# Fitting a nanobody to the helices and loops of a Phaeobacter regulator

This site on a putative transcriptional regulator from Phaeobacter poses a mixed chemical problem. Helices carrying leucines and a tryptophan lie beside loops with glutamates, serines and exposed backbone, so a binder has to cover greasy surface without stranding polar groups. Structures and outcomes here are all computed, so every change in binding is a prediction rather than a measurement.

Target sequence: MAHPVDIHVGKQIRKLRWLAEMTQAQLGEAVGVKFQQIQKYETAANRVSASRLDEIARVLGASVLSFFPEDSADGAHEFTADEINLIRAYRQTTDTGRQSLTNIANSVCRNLPVAIAAE

Starting nanobody: QVQLVESGGGLVQAGGSLRLSCAASGFPFSISVMGWYRQAPGKQRELVAAIISPGRTTYGDSVKGRFTISRGNAKNTVYLQMNSLSVEDTAVYYCARLEIKLSGGRVILIPKYWGQGTQVTVSS

This is the structural model for those sequences.
């Protein structure tokens, strides 16, 4: 009996593979398994080890977090690269620089759209 | 070491065309998700176009139908063809390597690495 998380993992592998326009054989070759193993992962007939899942995520250009069920439908708390860059700049600048960044943020704060999805 | 180097920016008249190139190195380019962003003065950096796979591209609403993203895997290069340019397209254009996140049935593109940018200026 397949665990609900394993079913979700399988569905996400299939979706990411479809986005990458890869066959099961191509994904299998890229991660060093036969296509039948990819098929078993996608149908949750076999569980996927954490190390294999990380490798699959890298091959498909995806966050490994995509394979796990979320607490909310939006995943609203994930930082973009721009947000990460701002955090790094804040941490690496002077006290005056941090105050300037804070002042600008307080004056321009708005709700900004999430990055545009491909589908 | 990941490197993204943009080229092809410059001054162009409104209604004109420009083609940007982004030379990539330091990662497996052919399987990578790539995109173009732009930032006008005083504005937040915004997605212009992304190419997930040969048949799967996406565009920002303001550039749809005018801009085309493509890639040349043999040259490890991502291109942005920009047609029918207007003054509102004036910005620094950045090449980016993206990561896909699936969230709530949505496909979210997360920029992970940036080029240094190339200036595009559209005169009236």
């Amino acid at each position: 009996m397949a665990h609900p998380v394993d079913i979700h993992v399988g569905k996400q592998i299939r979706k990411l593979r479809w986005l990458a326009e890869m066959t099961q054989a191509q994904l299998g070759e890229a991660v060093g398994v036969k296509f039948q193993q990819i098929q078993k992962y996608e149908t949750a007939a076999n569980r996927v080890s954490a190390s294999r899942l990380d490798e699959i995520a890298r091959v498909l250009g995806a966050s490994v977090l995509s394979f796990f069920p979320e607490d909310s439908a939006d995943g609203a708390h994930e930082f973009t690269a721009d947000e990460i860059n701002l955090i790094r700049a804040y941490r690496q600048t002077t006290d005056t620089g941090r105050q300037s960044l804070t002042n600008i943020a307080n004056s321009v704060c708005r709700n900004l759209p999430v990055a545009i999805a491909a589908e | 070491q990941v490197q993204l180097v943009e080229s092809g920016g410059g001054l162009v008249q409104a209604g004109g065309s420009l083609r940007l190139s982004c030379a990539a190195s330091g990662f497996p380019f052919s399987i990578s998700v790539m995109g173009w962003y732009r930032q006008a003065p005083g504005k937040q950096r915004e997605l212009v176009a992304a190419i997930i796979s040969p048949g799967r591209t996406t565009y920002g609403d303001s550039v749809k139908g005018r801009f085309t993203i493509s890639r040349g895997n043999a040259k490890n290069t991502v291109y942005l063809q920009m047609n029918s340019l207007s003054v509102e397209d004036t910005a620094v254009y950045y090449c980016a390597r993206l990561e896909i996140k699936l969230s709530g049935g949505r496909v979210i593109l997360i920029p992970k690495y940036w080029g240094q940018g190339t200036q595009v200026t559209v005169s009236s």

Numbering is sequential along each chain. Every round mutates the nanobody's parent sequence, meaning the best design so far, which changes only when a variant beats it.

## The surface around target L19

Round 1 tries R56E in CDR2. The arginine lies against target W18 and L19, hydrogen-bonds to the W18 backbone and forms a salt bridge with E21. Predicted affinity falls sharply. The variant has no reliable modelled pose, but repulsion between the new carboxylate and target E21 is a likely contributor.

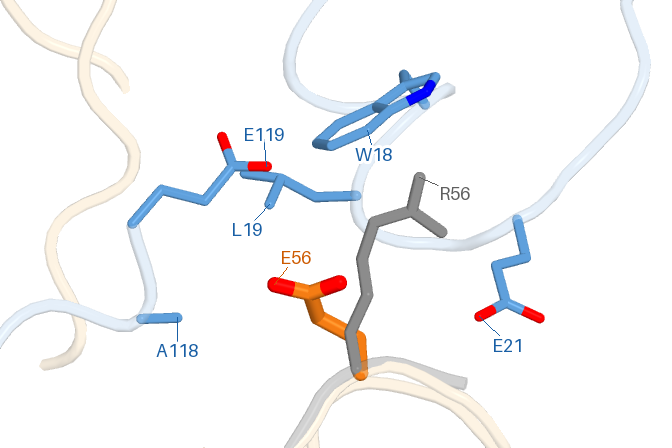
R56E is shown near target W18, L19 and E21, with the old side chain gray, the new one orange and target residues blue. Only one of the repeated predictions is pictured each time, with dashes for its possible hydrogen bonds; the text goes by what most predictions agree on, which may be fewer bonds.

Round 2 makes I52E, at a CDR2 residue that rests on target L19. It comes out far behind in the prediction. Its placement is uncertain, and presumably a charge is costly to bury against leucine.

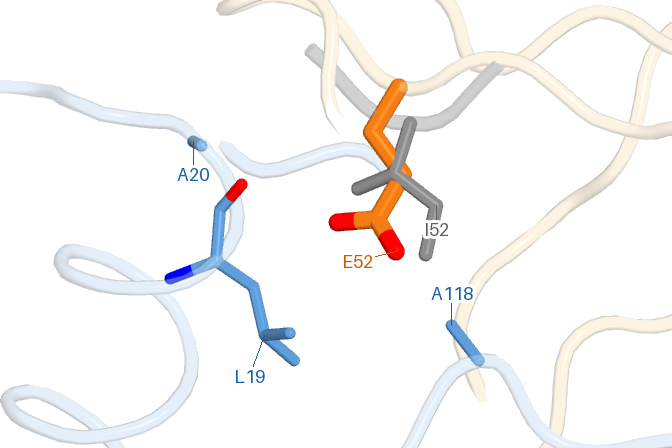
I52E is drawn with target L19 and A20.

In round 3, V107N changes a CDR3 valine that also touches target L19. The mutation is predicted to be strongly deleterious. No dependable complex emerges, though asparagine plausibly sheds water here without finding a hydrogen-bond partner.

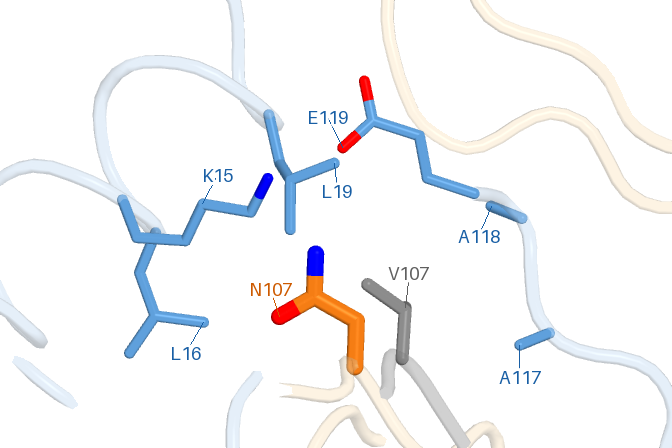
V107N appears beside target K15, L16 and L19.

## The target loops at S63 and E21

Round 4 combines E99D+L102S in CDR3. E99 contacts target A62 and S63, while L102 nestles among target Q12, K15, L16 and S66, with a hydrogen bond from its backbone to S66. Predicted affinity falls. The new contacts are unresolved; losing leucine's bulk is a reasonable suspect, but the two mutations cannot be separated.

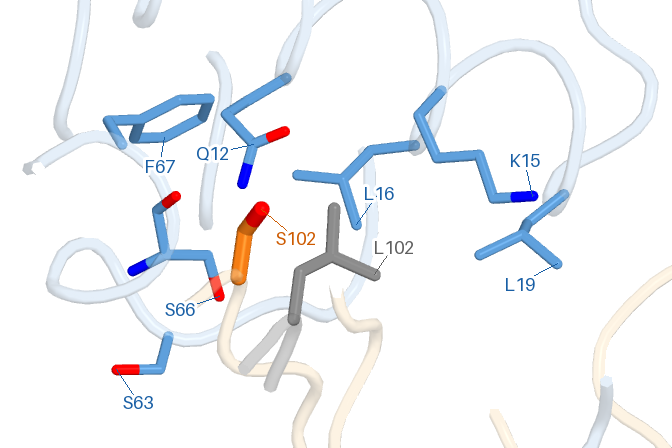
L102S is shown among target Q12, K15, L16 and S66.

Round 5 tests G55R in CDR2, where glycine offers only a backbone hydrogen bond to target E21. The variant comes out ahead in the prediction and becomes the parent sequence. R55 keeps that bond, lies along E21 and forms a salt bridge with it, so charge complementarity probably helps. The pose also shifts, bringing binder I31 against target V59 and binder P54 against E21.

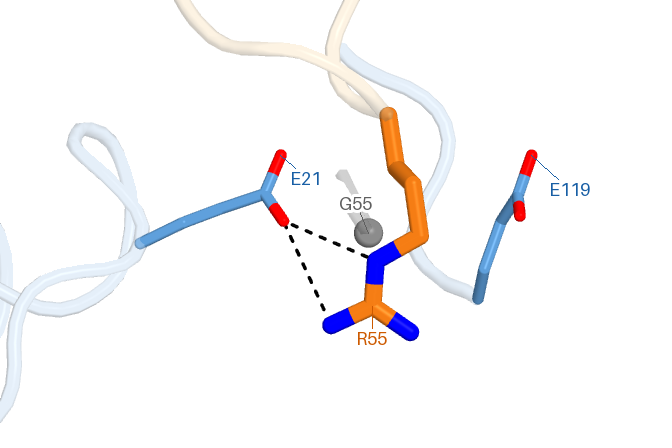
G55R is drawn with target E21.

Round 6 introduces I100F in CDR3. The isoleucine sits against target L16 and A62, and its backbone pairs with those of G61 and S63. Predicted affinity drops steeply. There is no trustworthy pose to inspect, but a bulky ring may not fit where the main chains approach so closely.

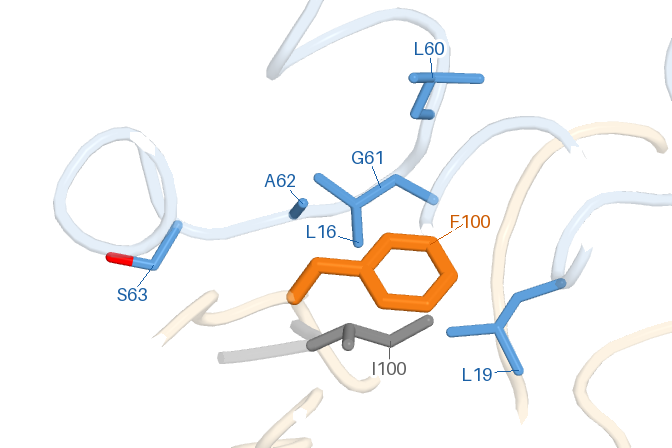
I100F appears with target L16, G61, A62 and S63.

## The helix end at target W18

Round 7 makes R56I, replacing the arginine that spans target W18, L19 and E21. This lands far behind in the prediction. The complex cannot be modelled with confidence, which suggests that a short, branched hydrocarbon is no substitute for arginine's reach and charge.

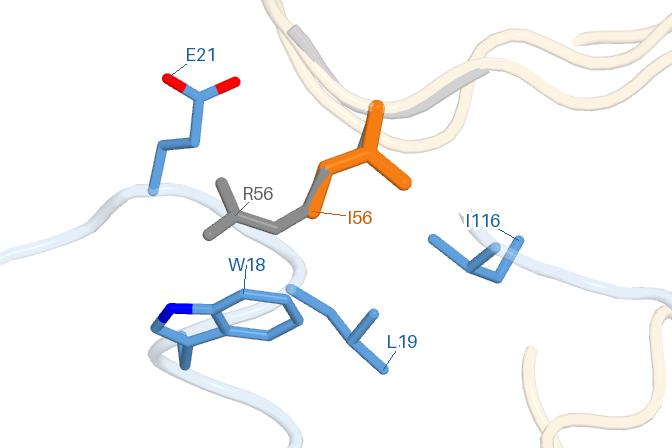
R56I is shown beside target W18, L19 and E21.

Round 8 puts R56H at the same position, with the same contacts at stake. It is predicted to be deleterious, though less severely. Histidine still covers target W18 and L19 and hydrogen-bonds to the L19 backbone, but the W18 hydrogen bond and E21 salt bridge are gone. A shorter, mostly neutral side chain apparently does only part of the job.

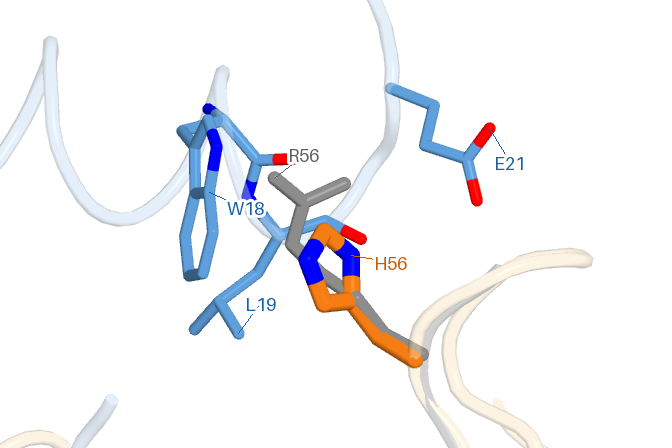
R56H is drawn with target W18, L19 and E21.

## The target stretch from L60 to S66

Round 9 tries K101L in CDR3, where lysine only grazes target S63 and S66. Predicted affinity rises greatly, and the mutation joins the parent sequence. In a shifted pose, L101 settles against target L65 and S66. Leucine probably buries nonpolar surface there without the cost of desolvating a charge.

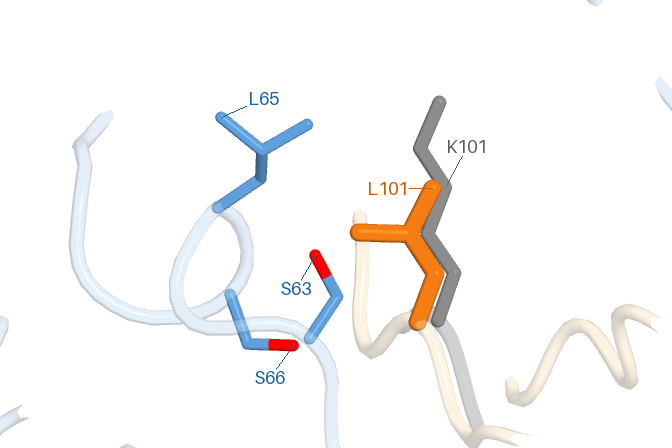
K101L appears next to target S63, L65 and S66.

Round 10 pairs V33Q+R56I. V33 in CDR1 just brushes target G61, while R56 still engages W18, L19 and E21. The pair comes out behind in the prediction. Q33 meets G61 and hydrogen-bonds to the target L60 backbone, but I56 scarcely reaches L19 and E21. The pose moves, and binder I100 loses its contact with target A62. Given round 7, R56I is the likely liability, and the effect of V33Q alone is unknown.

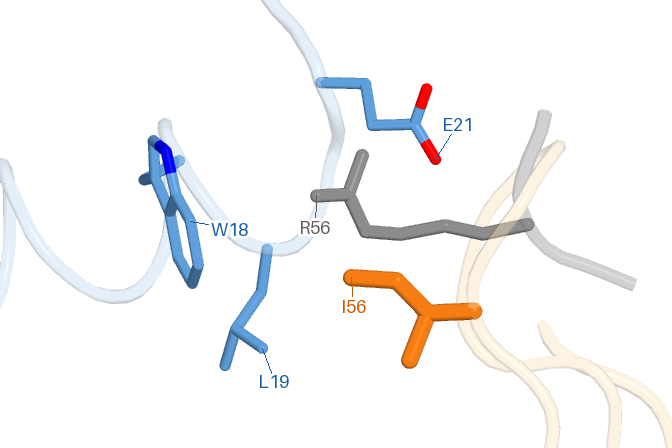
The R56I half of the pair is shown with target W18, L19 and E21.

## The CDR2 turn and the flanks of CDR3

Round 11 makes P54A+T58I in CDR2. P54 leans on target E21, and T58 has no consistent target contact. Together they are predicted to be beneficial, and both enter the parent sequence. The A54 backbone hydrogen-bonds to E21, while I58 remains without a steady partner.

As the pose adjusts, binder R56 lies against E21, G104 makes a backbone hydrogen bond to target E70, and I110 meets target I84. R56 gives up its bond to the W18 backbone, and binder V107 leaves L19. Replacing proline frees a backbone NH, which could explain the gain, but neither mutation is tested alone.

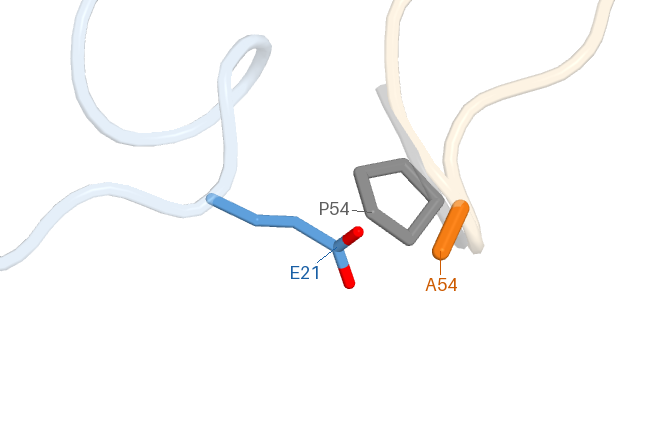
P54A is drawn beside target E21.

Round 12 tests S53Y+L109I. S53 in CDR2 touches target A20 and E21 and hydrogen-bonds to E21 and the L19 backbone, whereas L109 in CDR3 has no lasting contact. Predicted affinity falls a long way. In an altered pose, Y53 lies on target L19, A20 and L60 and bonds to the L60 backbone, and I109 pairs with the backbone of target A115 and A117. However, binder I52 leaves L19, and A54 and R55 lose their backbone bonds to E21. Tyrosine may be levering the turn away, though L109I could contribute.

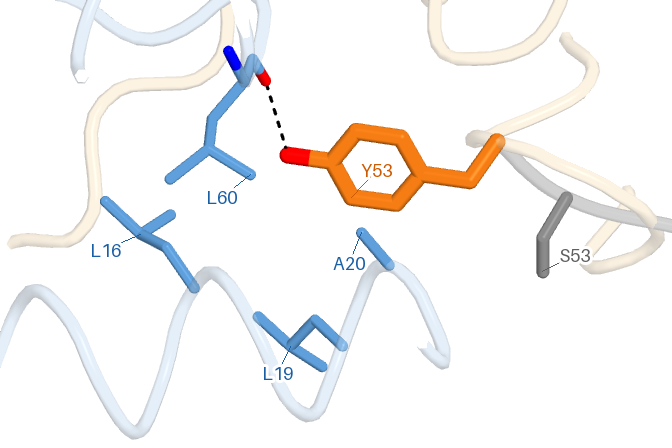
S53Y appears among target L16, L19, A20 and L60.

Round 13 brings E99V+I110W to CDR3, where E99 contacts target A62 and S63 and I110 contacts I84. The combination is predicted to be strongly deleterious. V99 keeps the same neighbours, but W110 finds no stable contact. The pose shifts, and binder L102 loses a backbone bond to target Q12 while R56 regains its bond to W18. Tryptophan may be too large, although the lost charge at position 99 cannot be excluded as a cause.

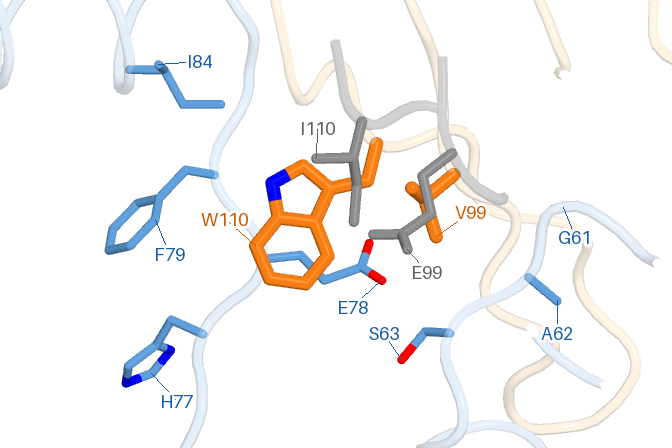
E99V+I110W is shown with target A62, S63, E78 and I84.

Round 14 makes S53G, removing the hydroxyl from the residue that bonds to target L19 and E21. It falls behind in the prediction. Glycine only skims A20 and E21, binder R55 and R56 no longer lie against E21, and R56 loses its salt bridge. New hydrogen bonds, from R56 to the W18 and L19 backbones and from binder E99 to target S63, evidently do not compensate. Serine seems to organize its neighbours around E21.

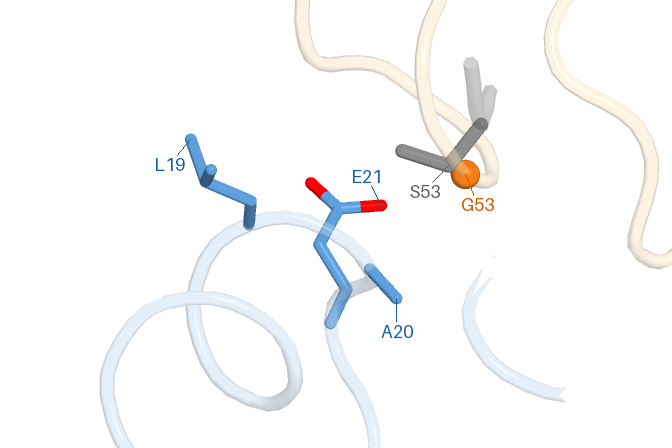
S53G is drawn with target L19, A20 and E21.

## Contacts at target W18 and A62

Round 15 tries R56T. In this parent sequence, the arginine covers target W18, L19 and E21 and pairs with the E21 charge. Predicted affinity falls heavily. Threonine touches L19 and bonds to its backbone but misses W18 and E21, probably because it is short and uncharged. Binder I110 also loses target I84.

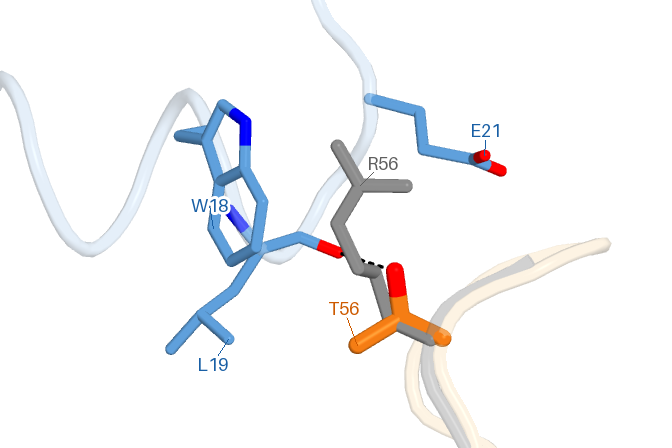
R56T appears near target W18, L19 and E21.

Round 16 combines R56F+I100F, changing that same arginine and the isoleucine that contacts target A62 and pairs with the G61 and S63 backbones. The variant comes out far behind in the prediction. No credible pose is available to explain it, but the result agrees with I100F alone and with the other replacements of R56.

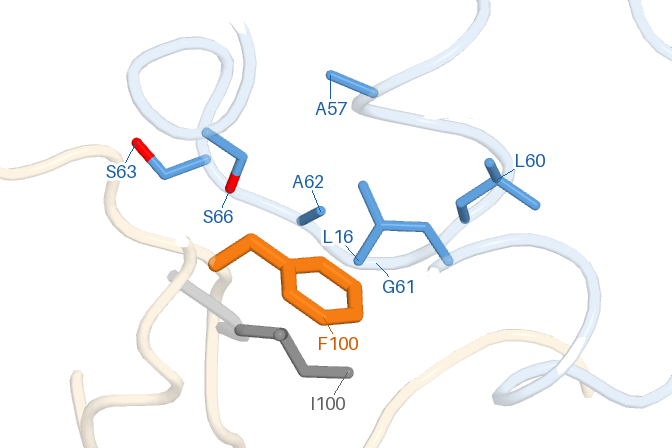
I100F is shown among target L16, G61, A62 and S63.

## What this target wants from a binder

The best design is the round 11 variant, carrying P54A+G55R+T58I+K101L. It is far ahead of the start in the prediction, and its interface is modelled with confidence.

Final sequence: QVQLVESGGGLVQAGGSLRLSCAASGFPFSISVMGWYRQAPGKQRELVAAIISARRTIYGDSVKGRFTISRGNAKNTVYLQMNSLSVEDTAVYYCARLEILLSGGRVILIPKYWGQGTQVTVSS

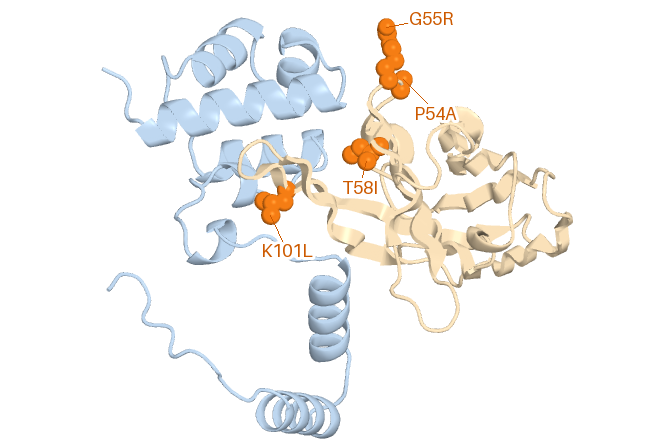
The whole final complex has the target in pale blue and the binder in pale orange, with side chains that differ from the start as orange spheres.

In CDR2, the predictions favor a turn that surrounds target E21: a small hydrogen-bonding serine at 53, backbone bonds from 54 and 55, and arginines at 55 and 56, the latter also covering target W18 and L19. Position 52 is best kept hydrophobic against L19. A54 and I58 are supported only as a pair.

In CDR3, they favor medium-sized aliphatic side chains: I100 where the backbone pairs with target G61 and S63, and L101 against target L65 and S66. Paired mutations give weaker support for L102 beside target Q12, K15 and L16, and for I110 on target I84.

The predictions argue against glutamate at 52, aromatic bulk at 100, glycine at 53 and every tested replacement of R56. Asparagine at 107 is disfavored at least in the starting design, and large rings at 53 and 110 are probably best avoided too.